# Substitutions in a minibinder against an archaeal DUF3303 protein

The target was a DUF3303 domain-containing protein from a Candidatus Bathyarchaeota archaeon, and the sequence used may represent a single domain.

Target sequence: MIILVFFDWNSSGKELRRWNNQFKEACRKHGMIFKGLYGPMGQKFNFTWIIESESVDKFIETTNSVIRPPAMTHYIVEVLIPQLLDE

Starting minibinder, 94 residues: HLSKKEKKKKAKEAIKEIKKERKEFKKLYKEVKKNLNDIPDEVVEQIKEIISSTFNARVNLLMDYQLSEPELLKLLKALTRLFVKLMELLAKKN

The site spanned a helical stretch of the target around Val56 to Asn64, a loop containing Arg68, and a strand carrying Tyr75, Val77 and Val79. The binder met it with its second and third helices and the loop between them. All structures and binding effects described here are computed estimates, still to be confirmed by experiment. Each mutant was made from the current lead, initially the starting design, and compared with it.

## 1. T80V/E88A

T80V/E88A was predicted to destabilize the complex severely. In helix 3, Thr80 had rested against target Val56, while Glu88 only grazed target Ile81. The mutant could not be placed reliably on the target, so the cost of losing the hydroxyl could not be separated from that of losing the charge. The starting design remained the lead.

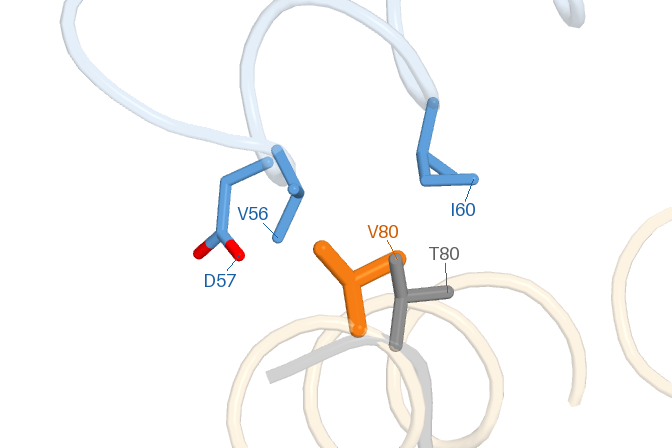
T80V, overlaid on the earlier pose beside target Val56, Asp57 and Ile60, with the old side chain gray, the new one orange and target residues blue. Only one of the repeated predictions is pictured each time, with dashes for its possible hydrogen bonds; a bond that most other predictions lack is treated as absent in the text.

## 2. Q66G

The loop substitution Q66G was predicted to be neutral. Gln66 had packed against target Ile67, whereas glycine only brushed target Asn64. New contacts elsewhere, including binder Ser68 with target Asn64, may have offset the loss. The lead was unchanged.

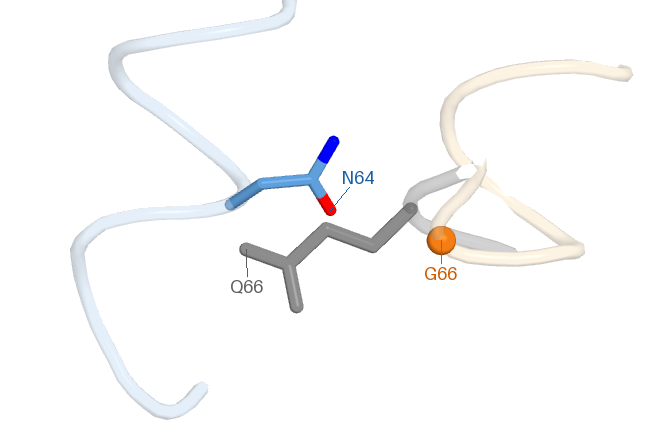
Q66G near target Asn64, with the old binder overlaid on the new pose.

## 3. M63I/L73F

A strongly deleterious effect was predicted for M63I/L73F. Binder Met63 had lain against target Thr63, Val66 and Tyr75 and shared a backbone hydrogen bond with Arg68; binder Leu73 had contacted target Asn64. No dependable pose emerged, and the pair was discarded. Branched isoleucine may fit poorly where flexible methionine reached, although the bulkier phenylalanine could equally have been responsible.

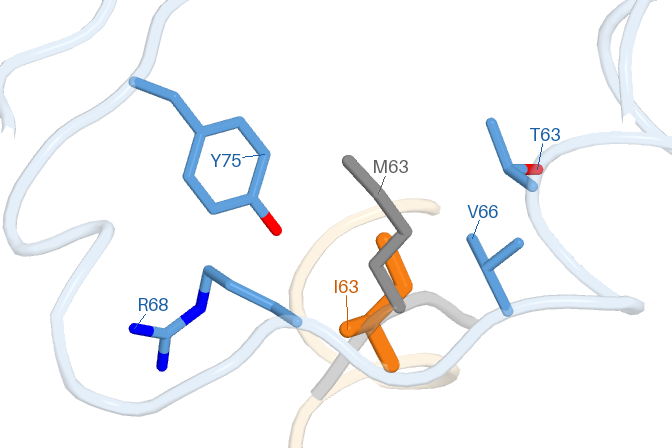
M63I, overlaid on the earlier pose among target Thr63, Val66, Arg68 and Tyr75.

## 4. F83Q

F83Q was predicted to stabilize the complex and became the current lead. Neither phenylalanine nor glutamine at this helix 3 position made persistent contact with the target, so the interface did not explain the gain. An effect on the binder's own fold was one possibility.

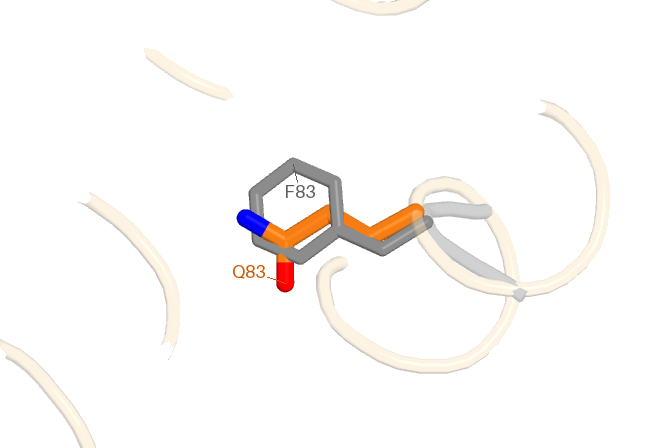
F83Q, with no target residue near enough to be drawn.

## 5. Q66E

Q66E was predicted to be highly deleterious. In the current lead, Gln66 packed against target Ile67 and hydrogen-bonded to the backbone of target Ser65. The mutant had no credible pose and was dropped. Because glycine had been tolerated, the likelier problem was a negative charge beside this target loop, rather than loss of the glutamine contacts.

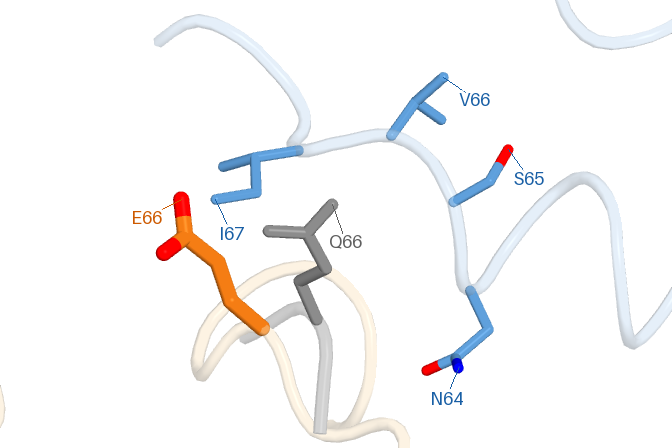
Q66E, overlaid on the earlier pose beside target Asn64, Ser65, Val66 and Ile67.

## 6. N56K/N60V

Together, N56K/N60V were predicted to destabilize the complex markedly. Asn56 in helix 2 had packed against target Ile76 and Val77 and hydrogen-bonded to the Val77 backbone. Lysine kept the Ile76 contact and formed a salt bridge with target Glu78, but lost its hold on Val77. At binder position 60, valine gave up the hydrogen bond and most of the packing with target Tyr75. The new salt bridge apparently could not compensate, and neither substitution was kept.

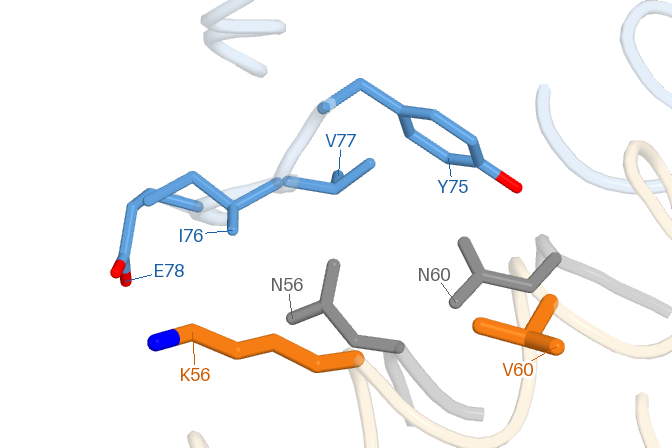
N56K/N60V alongside target Tyr75, Ile76, Val77 and Glu78.

## 7. L76I

L76I was predicted to be beneficial. Leu76 in helix 3 had scarcely reached target Ile60, whereas isoleucine packed against it. Binder Val59 also gained contact with target Thr63, while binder Leu62 lost contact with Ile60. Moving the side-chain branch probably improved the fit to this hydrophobic surface. The current lead now carried F83Q/L76I.

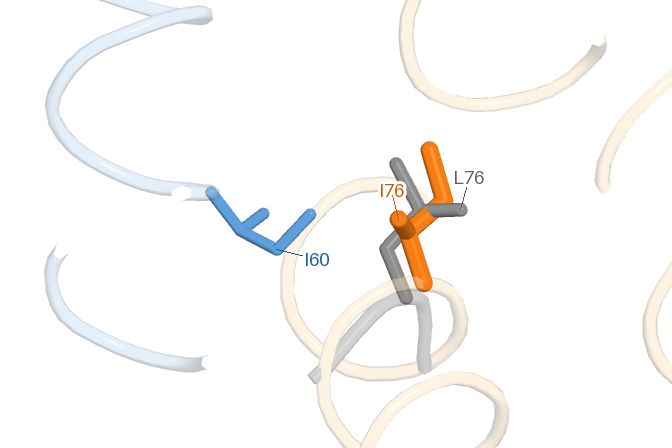
L76I beside target Ile60.

## 8. A11V

For A11V, the predicted effect was neutral. This helix 1 position had no lasting target contact with either side chain, consistent with the lack of change. Alanine was retained.

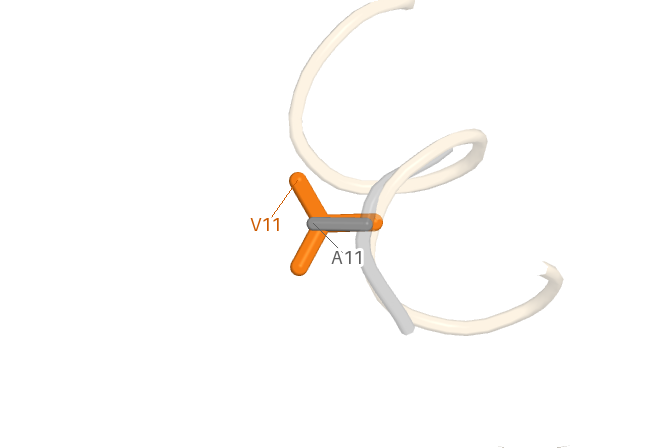
A11V, with no target residue within drawing range.

## 9. N60A/Q66G

The combination N60A/Q66G was predicted to stabilize the complex. Ala60 lost the hydrogen bond to target Tyr75, and Gly66 kept only marginal contact with target Ile67. Binder Val59 traded target Phe59 for Tyr75, and binder Asp64 gained packing against target Arg68 and Tyr75. A smaller residue at position 60 may have let its neighbors settle around the tyrosine. Q66G had been neutral in an earlier background, but N60A was not tested alone, so the gain belonged to the pair. Both joined the current lead.

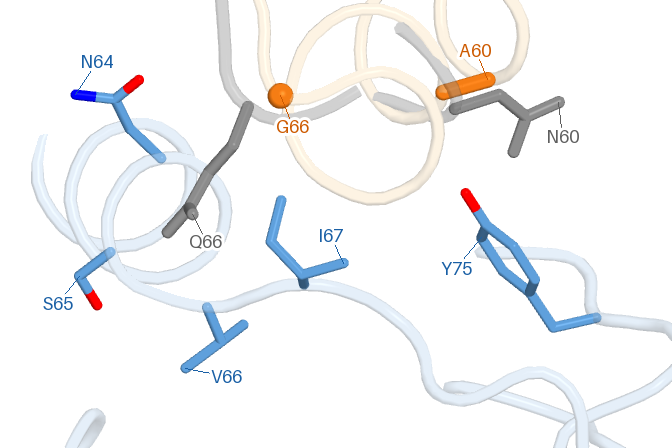
N60A/Q66G near target Asn64, Ser65, Val66, Ile67 and Tyr75.

## 10. I76R

I76R was predicted to destabilize the complex greatly. Binder Ile76 had packed against target Ile60, and the arginine mutant could not be docked with confidence. A long, charged side chain was probably ill suited to this nonpolar contact. Isoleucine stayed.

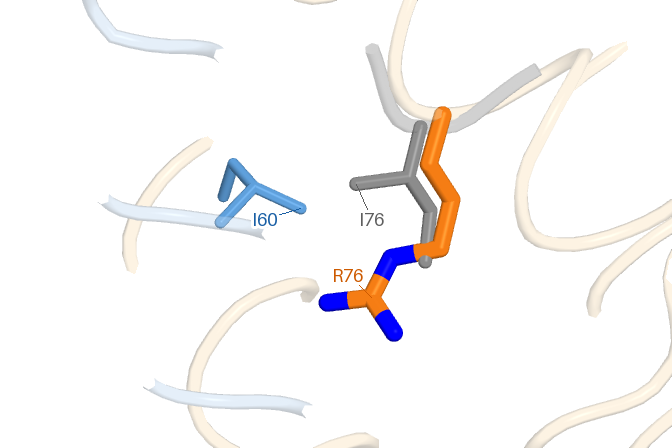
I76R next to target Ile60.

## 11. F55Y

Predictions for F55Y were sharply deleterious. Phe55 in helix 2 had sat against target Phe59, Val77 and Val79, and the mutant yielded no reliable pose. This hydrophobic patch probably offered neither room nor a hydrogen-bonding partner for the added hydroxyl. The lead kept phenylalanine.

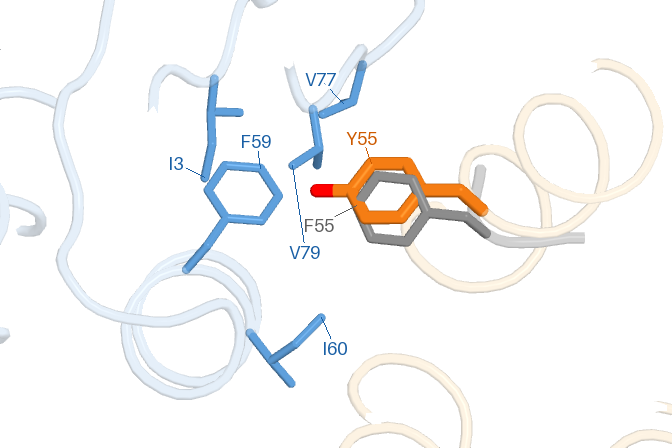
F55Y, overlaid on the earlier pose among target Ile3, Phe59, Ile60, Val77 and Val79.

## 12. D64E

D64E was predicted to be strongly deleterious and was not adopted. Like Asp64 in helix 2, glutamate packed against target Arg68 and Tyr75, forming a salt bridge with the former and a hydrogen bond with the latter. Only the contact between binder Val59 and target Tyr75 disappeared. The extra methylene may have strained the geometry, but the contacts did little to explain so large an effect.

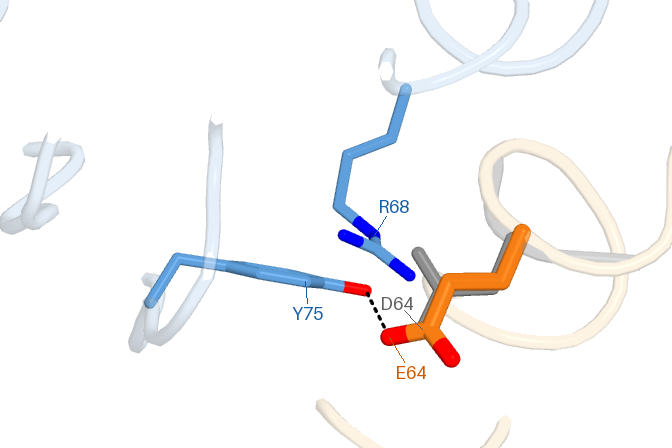
D64E with target Arg68 and Tyr75.

## 13. A60N/I76L

The double reversion A60N/I76L was predicted to destabilize the complex substantially. Asn60 recovered its hydrogen bond to target Tyr75, while Leu76 again made little contact with target Ile60. Binder Val59 lost its packing on Tyr75, and binder Met63 its packing on target Arg68. The result suggested that close packing mattered more than the restored bond, without showing which reversion cost more. The current lead stood.

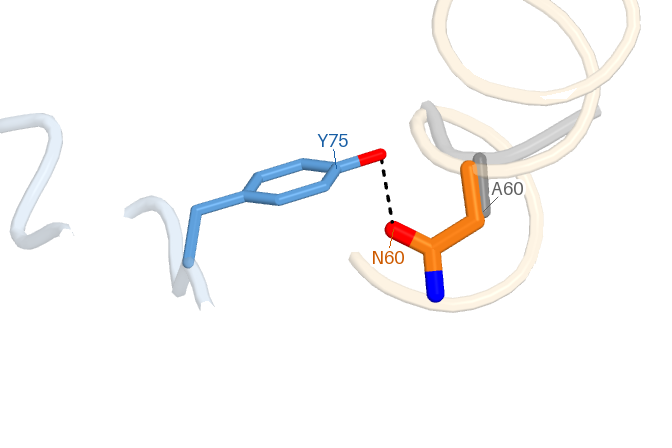
A60N beside target Tyr75.

## 14. A91Q

A91Q, late in helix 3, was predicted to be neutral. Alanine had skimmed target residues Ile81 to Leu84, whereas glutamine packed against Ile81 and Gln83. Other contacts shifted both ways, including loss of binder Val59 from target Tyr75. The added peripheral packing brought no evident net benefit and was not carried forward.

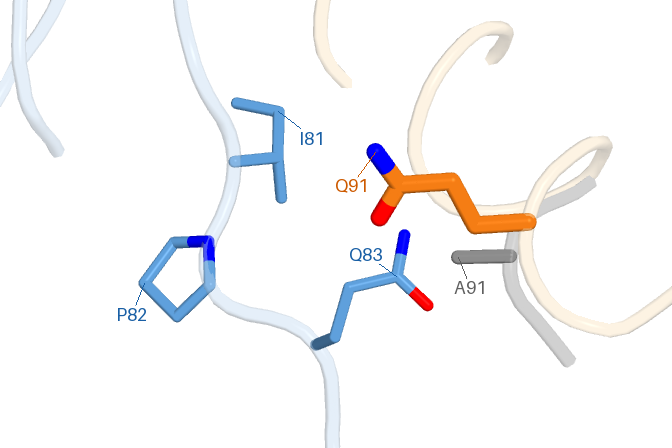
A91Q near target Ile81, Pro82 and Gln83.

## 15. N56Y

A large destabilization of the complex was predicted for N56Y. Tyrosine still touched target Ile76 but lost both the packing and the backbone hydrogen bond that binder Asn56 had made with target Val77. Lysine had lost the same interactions, suggesting that a short amide suited this exposed strand edge. Asparagine was kept.

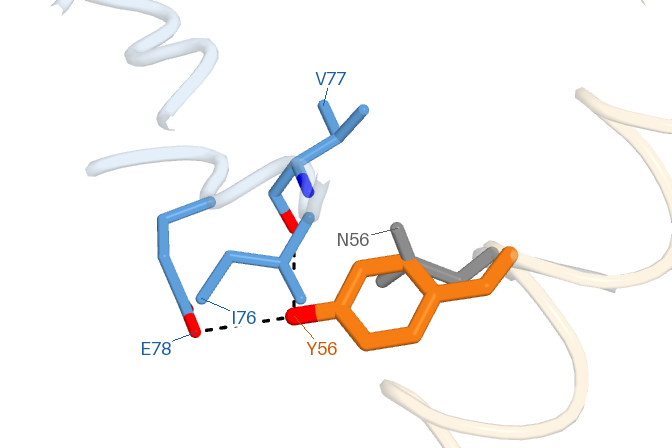
N56Y alongside target Ile76, Val77 and Glu78.

## 16. L67K/L73R

L67K/L73R was predicted to be very deleterious. Lys67 in the binder loop, like leucine, only grazed target Asn64. Arg73 kept its Asn64 contact and added a salt bridge with target Glu61. Despite some gains elsewhere, binder Met63 and Asp64 lost packing on target Arg68, and binder Val59 on Tyr75. The new charges may have shifted the binder away from these residues. The pair was rejected.

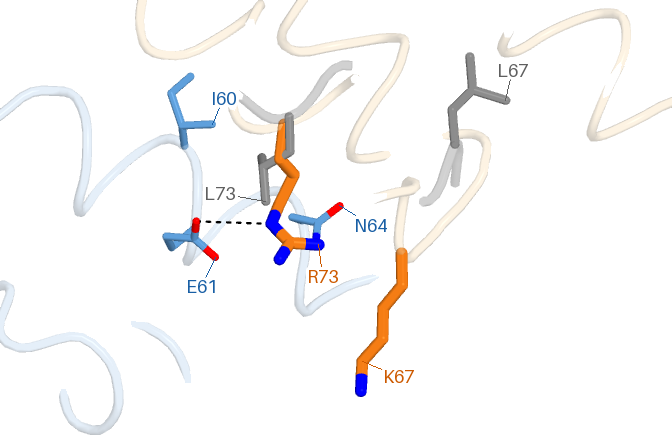
L67K/L73R near target Ile60, Glu61 and Asn64.

## Final design and requirements of the site

The best design was mutant 9, carrying N60A/Q66G/L76I/F83Q. It was predicted to form a far more stable complex than the starting design, with a confidently modelled interface.

Final sequence: HLSKKEKKKKAKEAIKEIKKERKEFKKLYKEVKKNLNDIPDEVVEQIKEIISSTFNARVALLMDYGLSEPELLKLIKALTRLQVKLMELLAKKN

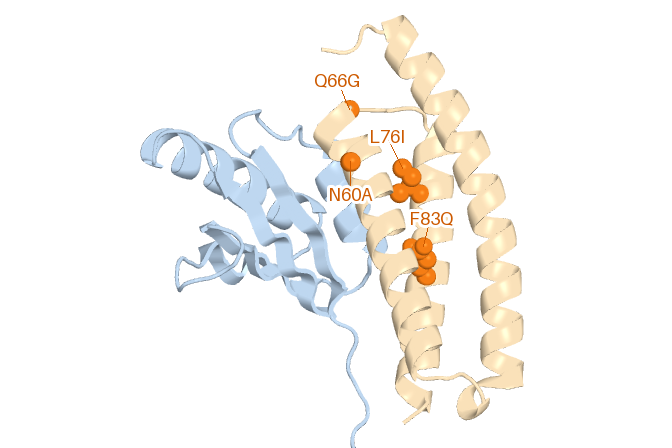
The final complex, with the target pale blue, the binder pale orange and side chains differing from the start as orange spheres.

The predictions favored a closely fitted hydrophobic center: binder Phe55 on target Phe59, Val77 and Val79, and binder Ile76 on target Ile60. Short polar side chains were preferred beside it, with binder Asn56 bonding to the target Val77 backbone and binder Asp64 engaging target Arg68 and Tyr75. Alanine at binder position 60 with glycine at 66 was favored, as was Gln83 away from the interface.

Binder Val59 and Met63 packed around target Tyr75, Leu73 met target Asn64, and Thr80 and Val84 covered target Val56. Binder Lys77 and Arg81 formed salt bridges with target Glu61 and Asp57, respectively. None of these residues was varied alone, so their individual importance remained uncertain.

The predictions argued against a hydroxyl on binder Phe55, a bulky residue at 56, a longer acid at 64, a negative charge at 66 and arginine at 76. Mutants that added salt bridges while losing established packing or backbone bonds were also disfavored.